# Nanobody recognition of a DUF5069 domain-containing protein

The target was a DUF5069 domain-containing protein from the Terrabacteria group. Its site comprised one helix carrying E65, E66, L68, A69, M70 and Q73, and another carrying E86 and R87.

Target sequence: MSPENNSSSEEEFQPRPRDLVIGGIPWIARMSDKARAKANGSIGEYIYPCPVDRRVLAELGISAEEFLAMSVQVETDAALVEQVRERRQNPPEAVDA

Starting nanobody, numbered sequentially along the chain: DVQLVESGGGLVQPGGSLRLSCAASESLSSLKNMAWYRQGPGEQRELVAVIFDNGNTYYADSVKGRFTISRDNAKNMVYLLMSNLRPEDTAVYYCNRLTRSPWGQGTQVTVSS

Modelled complex:
Amino acid sequence: MSPENNSSSEEEFQPRPRDLVIGGIPWIARMSDKARAKANGSIGEYIYPCPVDRRVLAELGISAEEFLAMSVQVETDAALVEQVRERRQNPPEAVDA
Amino acid sequence: DVQLVESGGGLVQPGGSLRLSCAASESLSSLKNMAWYRQGPGEQRELVAVIFDNGNTYYADSVKGRFTISRDNAKNMVYLLMSNLRPEDTAVYYCNRLTRSPWGQGTQVTVSS
């Protein structure tokens, strides 16, 4: 179990704050914490993708499963930001929300 | 522009197996993370599996334990070994980079008795 949140209590997963911005992109720090927690079974009472996650993902053109895959692969916020930016440079022709 | 050509689809009975292949026009080391997607009749295209540049893999819950993604960098090939196939796996299967390139034609997999 290797959650990427820095402030979580030992017993309960807690993602980073809603207003944290990384690489000029709001929400994705928190969303990536939830995605990783879902992938390793530690998400607890949090929901991924929640309604806000779905709206953000739609704006980014990235599906919830794609973002989860990106989140589990990267080791740093900077690497996550790079993947999100690269994806936005290749706009989808038939991307599912 | 990267060109990706999918092959290996076909008609198979439930419980059967198929191996899909994806030929890439550029080296896989330059393409990085590769993935398989599928689109069933009347459905949206969905992620099935990813093979990351470091060799790690990711699978959608619906295929875990049944599908295996792999890559052969020397041949510029990505594979999807599908086992214990179910009618729900019927779809056109596409490979792509996780950061997306234009889609190929895909390869049809039909699981039917």

All structures and outcomes were computed, and none was tested by experiment. Initially, the nanobody's framework residues Y37 and L47 lay against target E66, its CDR2 loop covered L68, A69 and Q73, and its CDR3 loop reached M70, E86 and R87. Each variant was made from the best design so far, the baseline, and its substitutions were carried forward only if it surpassed that design.

## The CDR loops across the helices

Carrying L98I+R100P in CDR3, the binder was predicted to interact with the target more weakly than the baseline did. L98 had rested on target M70, and R100 had formed a salt bridge with E66. The variant could not be placed reliably. Proline removes the charge and restricts the backbone, while isoleucine branches closer to the main chain, so either may have disturbed the loop.

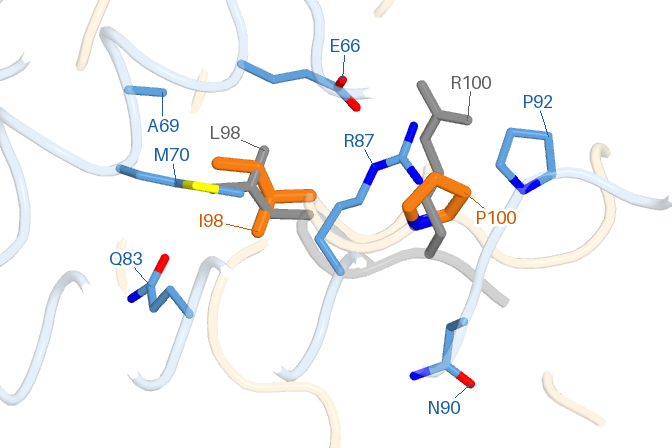
L98I+R100P near target E66, M70 and R87, with old side chains in gray, new ones in orange and target residues in blue. In every panel, a dashed line is a polar contact in that particular model; a bond that most other predictions lack is treated as absent in the text.

Against the target, the N33S+F52G variant was predicted to perform far better than the baseline. In CDR2, F52 had packed against target A69 and Q73, whereas G52 hydrogen-bonded to Q73 through its backbone. Position 33, in CDR1, remained peripheral. Elsewhere, binder V50 gained contact with Q73, T99 met Q83, and the L98 backbone bonded to R87. Removing the ring may have let the binder settle closer, although its effect was not isolated. Both substitutions were kept.

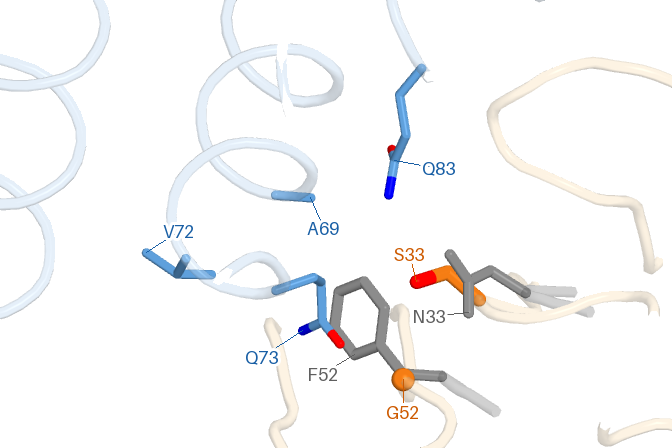
F52G and N33S beside target A69, V72, Q73 and Q83.

As far as predicted binding went, N56K+R97K+S101A was beneficial. K56 in CDR2 preserved the backbone hydrogen bond to target Q73 and added a salt bridge with E75, a plausible gain from a long, positive side chain. In CDR3, K97 maintained the salt bridge with E86, T99 gained a hydrogen bond to that glutamate, and position 101 still made no lasting contact. All three substitutions entered the baseline.

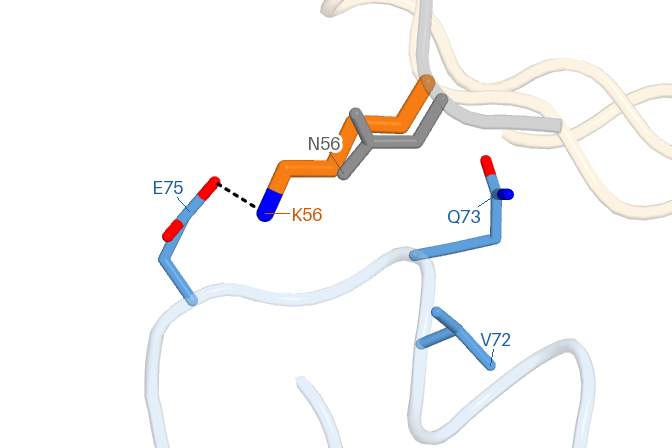
N56K beside target V72, Q73 and E75.

With N54W+T57N+R100S, predicted binding deteriorated. In CDR2, W54 traded a hydrogen bond to the target's Q73 backbone for packing on V74 and E75, while position 57 stayed marginal. S100 lost the arginine's salt bridge with E66, its packing on R87 and its backbone bond to N90, and T99 also released N90. These losses apparently outweighed both a new bond from binder S33 to Q73 and the removal of a positive charge near R87.

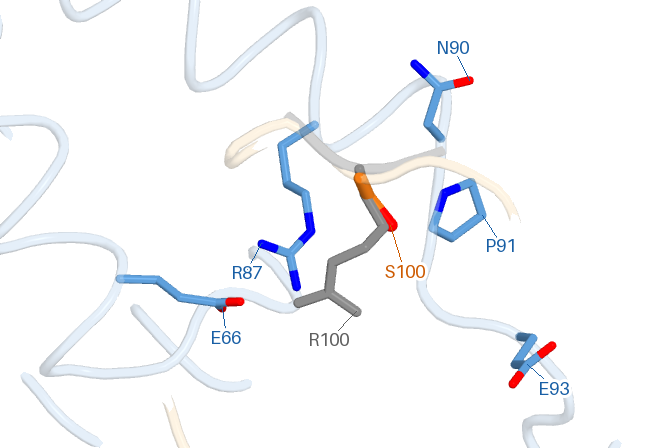
R100S with target E66, R87, N90 and E93.

With G52F+T99R in place, the target was predicted to be engaged far worse than by the baseline. No dependable pose emerged. The variant restored the ring at position 52 and replaced a compact threonine that had fitted against target Q83, E86 and R87. Arginine could have crowded that space or been repelled by R87. Phenylalanine had been accommodated in the starting design, so it was not an obvious sole cause.

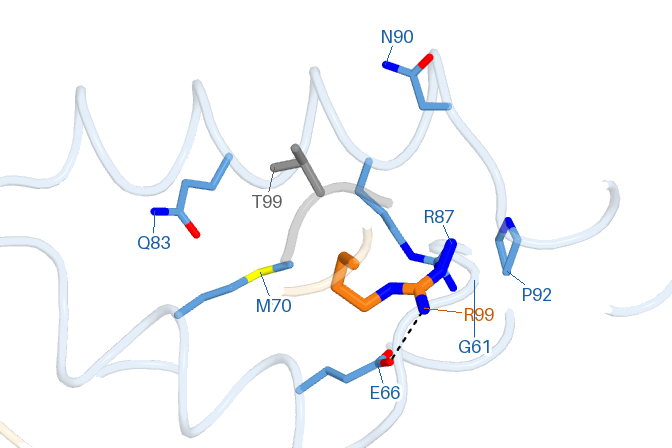
T99R with target E66, M70, Q83, R87 and N90.

## CDR2 and CDR3 around L68, A69 and M70

Carrying S33E+G52A+Y58G, the binder formed a far weaker predicted interaction than the baseline. Its position on the target became uncertain. Glycine removed the CDR2 ring that had covered target L68 and A69, alanine added a methyl group where the backbone met Q73, and glutamate brought negative charge toward an acidic site. Any of these could have contributed.

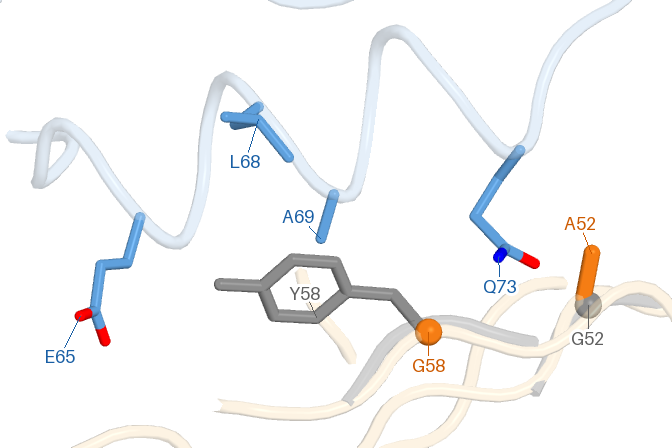
Y58G and G52A, overlaid on the earlier pose, with target E65, L68, A69 and Q73.

The K56R+L98Y variant was predicted to perform far worse against the target. R56 retained the salt bridge with target E75 and added hydrogen bonds to the backbone of V72 and Q73. Y98, however, kept M70 but lost A69, while binder V50 also left A69 and T99 lost its contact with Q83 and its bond to E86. The larger ring may have displaced its neighbors, a cost that extra bonds at position 56 did not offset.

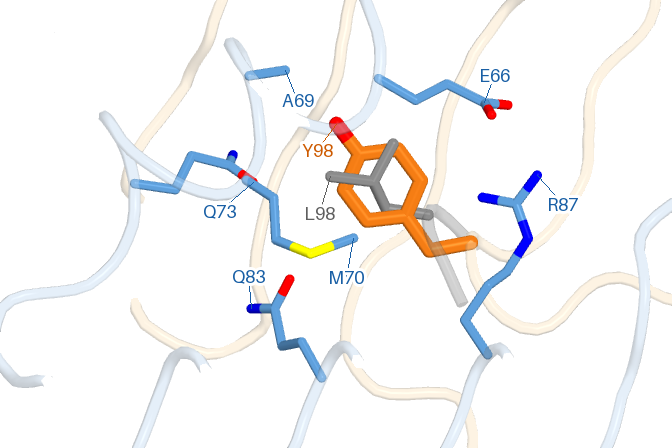
L98Y with target E66, A69, M70, Q83 and R87.

For predicted binding, Y58F+L98H was severely detrimental. No credible arrangement of the complex was obtained. Phenylalanine removed only the hydroxyl from the ring over target L68 and A69, whereas histidine put a polar ring in place of the leucine against A69 and M70. The latter seemed the greater chemical mismatch, but the two were not separated.

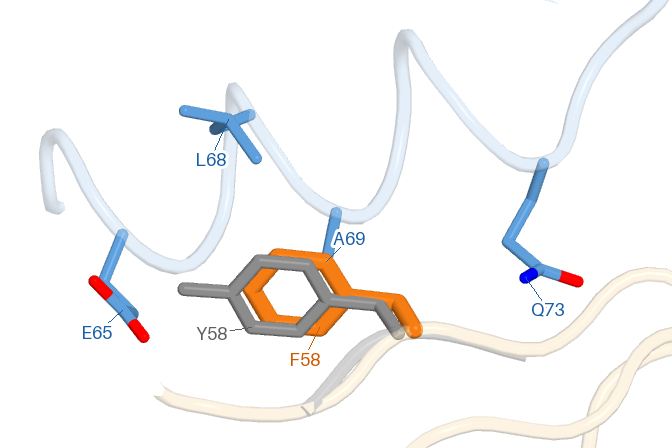
Y58F beside target E65, L68, A69 and Q73.

Relative to the baseline, predicted binding declined with K56Q+Y58W. Neutral Q56 kept the backbone bond to target Q73 but lost the salt bridge with E75. W58 packed against E65 and L68 and no longer covered A69. Both the lost charge pair and the shifted packing offered reasonable explanations.

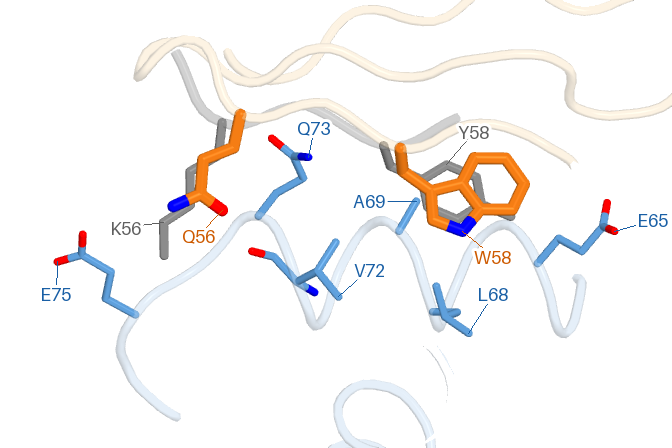
Y58W and K56Q with target E65, L68, A69, Q73 and E75.

With G52S+T99K, the modelled engagement of the target was far poorer than the baseline's. The binder found no well-defined pose. Serine added a side chain where glycine approached target Q73, and lysine replaced the threonine bonded to E86. As with G52F+T99R, added bulk at position 52 coincided with a positive charge near R87, leaving their effects entangled.

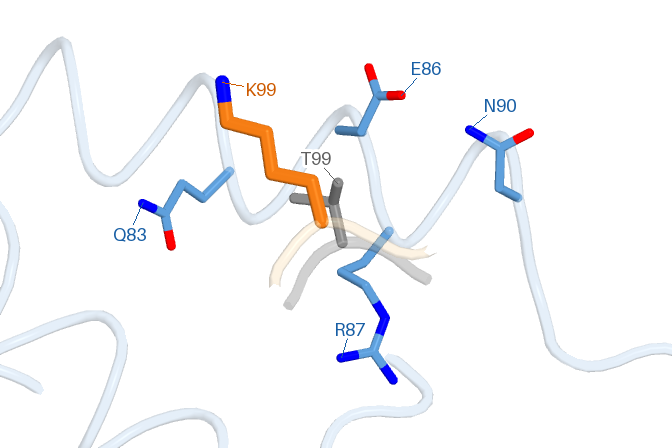
T99K with target Q83, E86, R87 and N90.

Carrying V50N+Y58L in CDR2, the binder was predicted to interact more strongly than the baseline. N50 kept valine's packing on target A69 and hydrogen-bonded to Q73, pairing one amide with another. L58 shifted the packing from L68 and A69 to A69 and V72, small nonpolar residues that plausibly suited an aliphatic partner. Binder K56 also met V72, although G52 lost its bond to Q73. Both substitutions were carried forward.

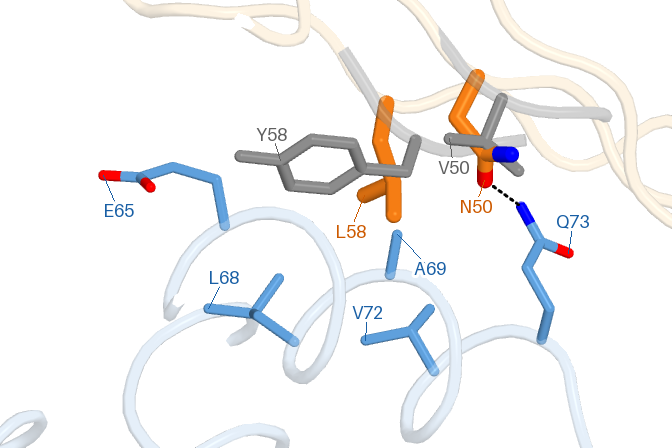
Y58L and V50N with target L68, A69, V72 and Q73.

## The surfaces around Q73 and E86

Against the target, N50I+L98S+T99N was predicted to perform far worse than this new baseline. The complex could not be modelled with confidence. Isoleucine could not supply the side-chain bond to target Q73, serine offered little to cover A69 and M70, and asparagine changed the shape and bonding geometry facing E86. Both loops were thus altered at once, and no single cause could be assigned.

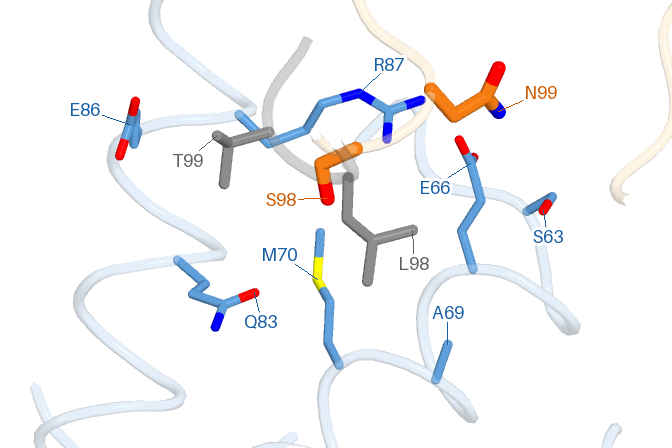
T99N and L98S, overlaid on the earlier pose, with target A69, M70, Q83, E86 and R87.

As far as predicted binding went, I51R+T99Y was strongly detrimental. Position 51 in CDR2 only grazed target Q73 before and after. Y99 packed on Q83, E86 and R87 but lacked the threonine's hydrogen bonds to E86 and N90, and neighboring R100 lost both its salt bridge with E66 and its bond to N90. The ring may have pushed CDR3 out of position, though R51 could have acted indirectly.

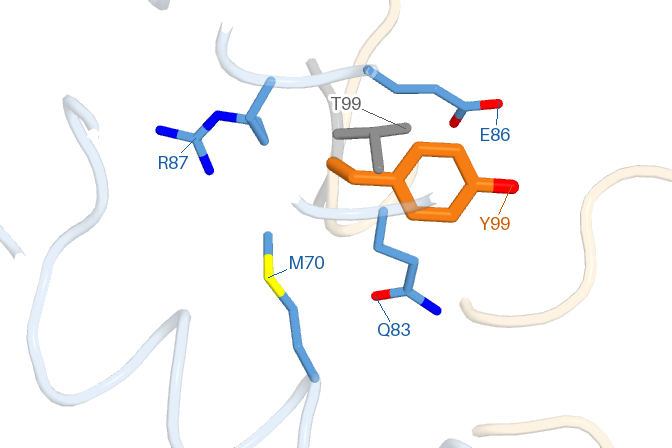
T99Y with target M70, Q83, E86 and R87.

Predicted binding deteriorated sharply with S33D+L98I+T99G. No trustworthy pose remained to inspect. Glycine removed the side chain that had packed on target Q83 and bonded to E86, and probably loosened CDR3. Isoleucine reshaped the contact with A69 and M70, while aspartate again introduced negative charge at position 33.

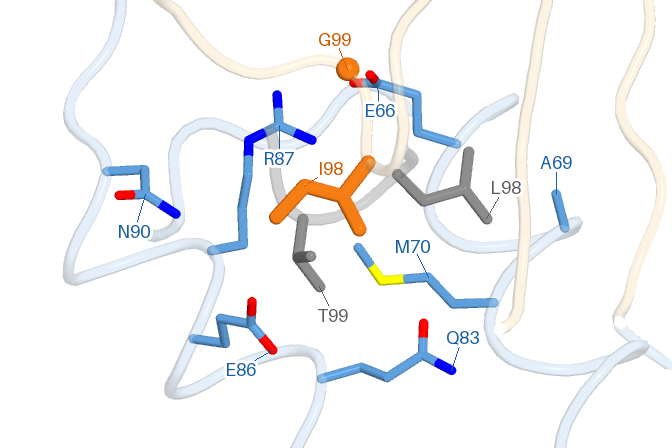
T99G and L98I, overlaid on the earlier pose, with target A69, M70, Q83, E86 and R87.

With N54D+L58K in place, the target was predicted to be engaged far less well. The binder's placement was unresolved. N54 had lain at the edge of the interface near target Q73 and E75, where aspartate might be repelled. Lysine placed a charge where leucine had covered the nonpolar A69 and V72.

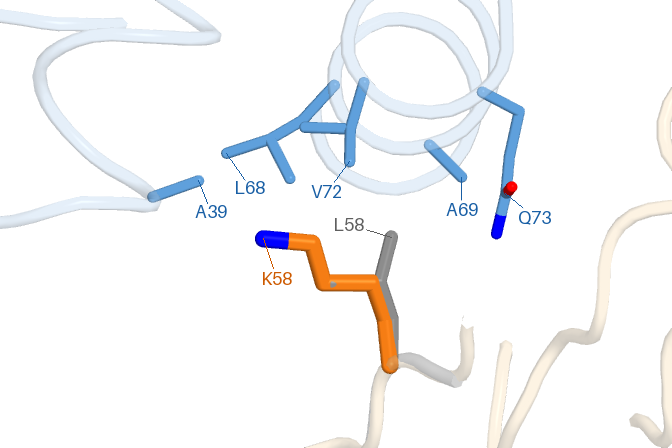
L58K, overlaid on the earlier pose, with target L68, A69, V72 and Q73.

Carrying N50I+K56N+L58T, the binder formed a far weaker predicted interaction. I50 still touched target A69 but made no hydrogen bond to Q73. N56 kept its backbone bond to Q73 but lost V72, and the shorter T58 left A69 and scarcely reached V72. In CDR3, R100 also lost its bond to N90. The thinner CDR2 contact along the helix probably accounted for much of the decline.

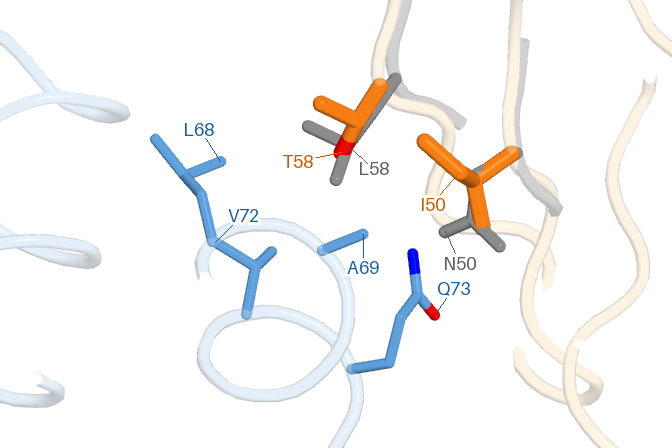
L58T and N50I with target L68, A69, V72 and Q73.

The L98I+T99S variant was predicted to perform worse than the baseline. I98 packed on target E66, A69 and M70 but lost the backbone bond to R87. S99 still bonded to E86 but lost Q83 and N90. Even these conservative changes cost backbone bonds, suggesting that CDR3 depended on side-chain shape as well as chemical class.

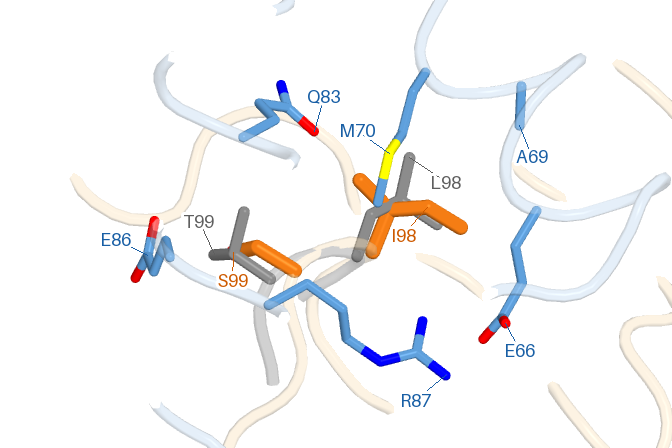
L98I+T99S with target E66, A69, M70, Q83, E86 and R87.

## The interface as a whole

The best design carried N33S+V50N+F52G+N56K+Y58L+R97K+S101A. It was predicted to bind far better than the starting nanobody, and its interface was modelled with confidence.

Final sequence: DVQLVESGGGLVQPGGSLRLSCAASESLSSLKSMAWYRQGPGEQRELVANIGDNGKTLYADSVKGRFTISRDNAKNMVYLLMSNLRPEDTAVYYCNKLTRAPWGQGTQVTVSS

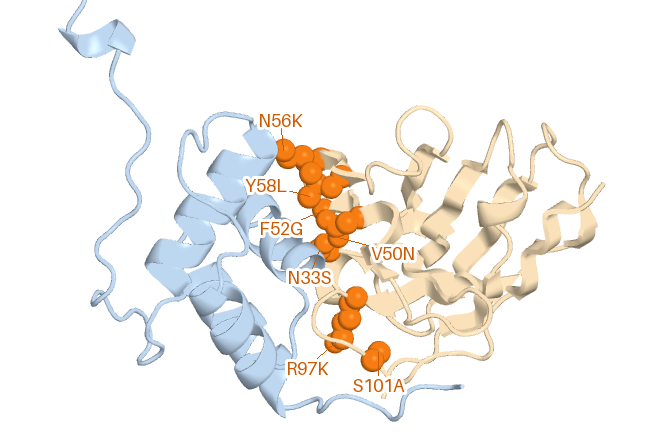
The final complex, with the target in pale blue, the binder in pale orange and side chains that differ from the start as orange spheres.

Along the helix bearing target A69, V72 and Q73, the predictions favored a hydrogen-bonding amide at binder position 50, glycine at 52, lysine at 56 and leucine at 58. In CDR3, they favored a positive residue at 97 for E86, leucine at 98 over A69 and M70, threonine at 99 against Q83 and E86, and arginine at 100 for E66, with the loop's backbone bonding to R87 and N90. The unaltered framework completed the interface: Y37 and L47 met the E65 and E66 region, R45 and W103 met E93, and Q44 met V95.

The predictions disfavored variants with rings or polar residues at 98, any tested replacement of T99 or R100, added bulk at 52, a charged or short residue at 58, or acidic residues at 33 and 54. Because substitutions were always made together, these preferences remain inferences from combinations. Overall, the modelled target favored closely fitting side chains on its nonpolar patch, hydrogen bonds to Q73 and positive partners for its glutamates.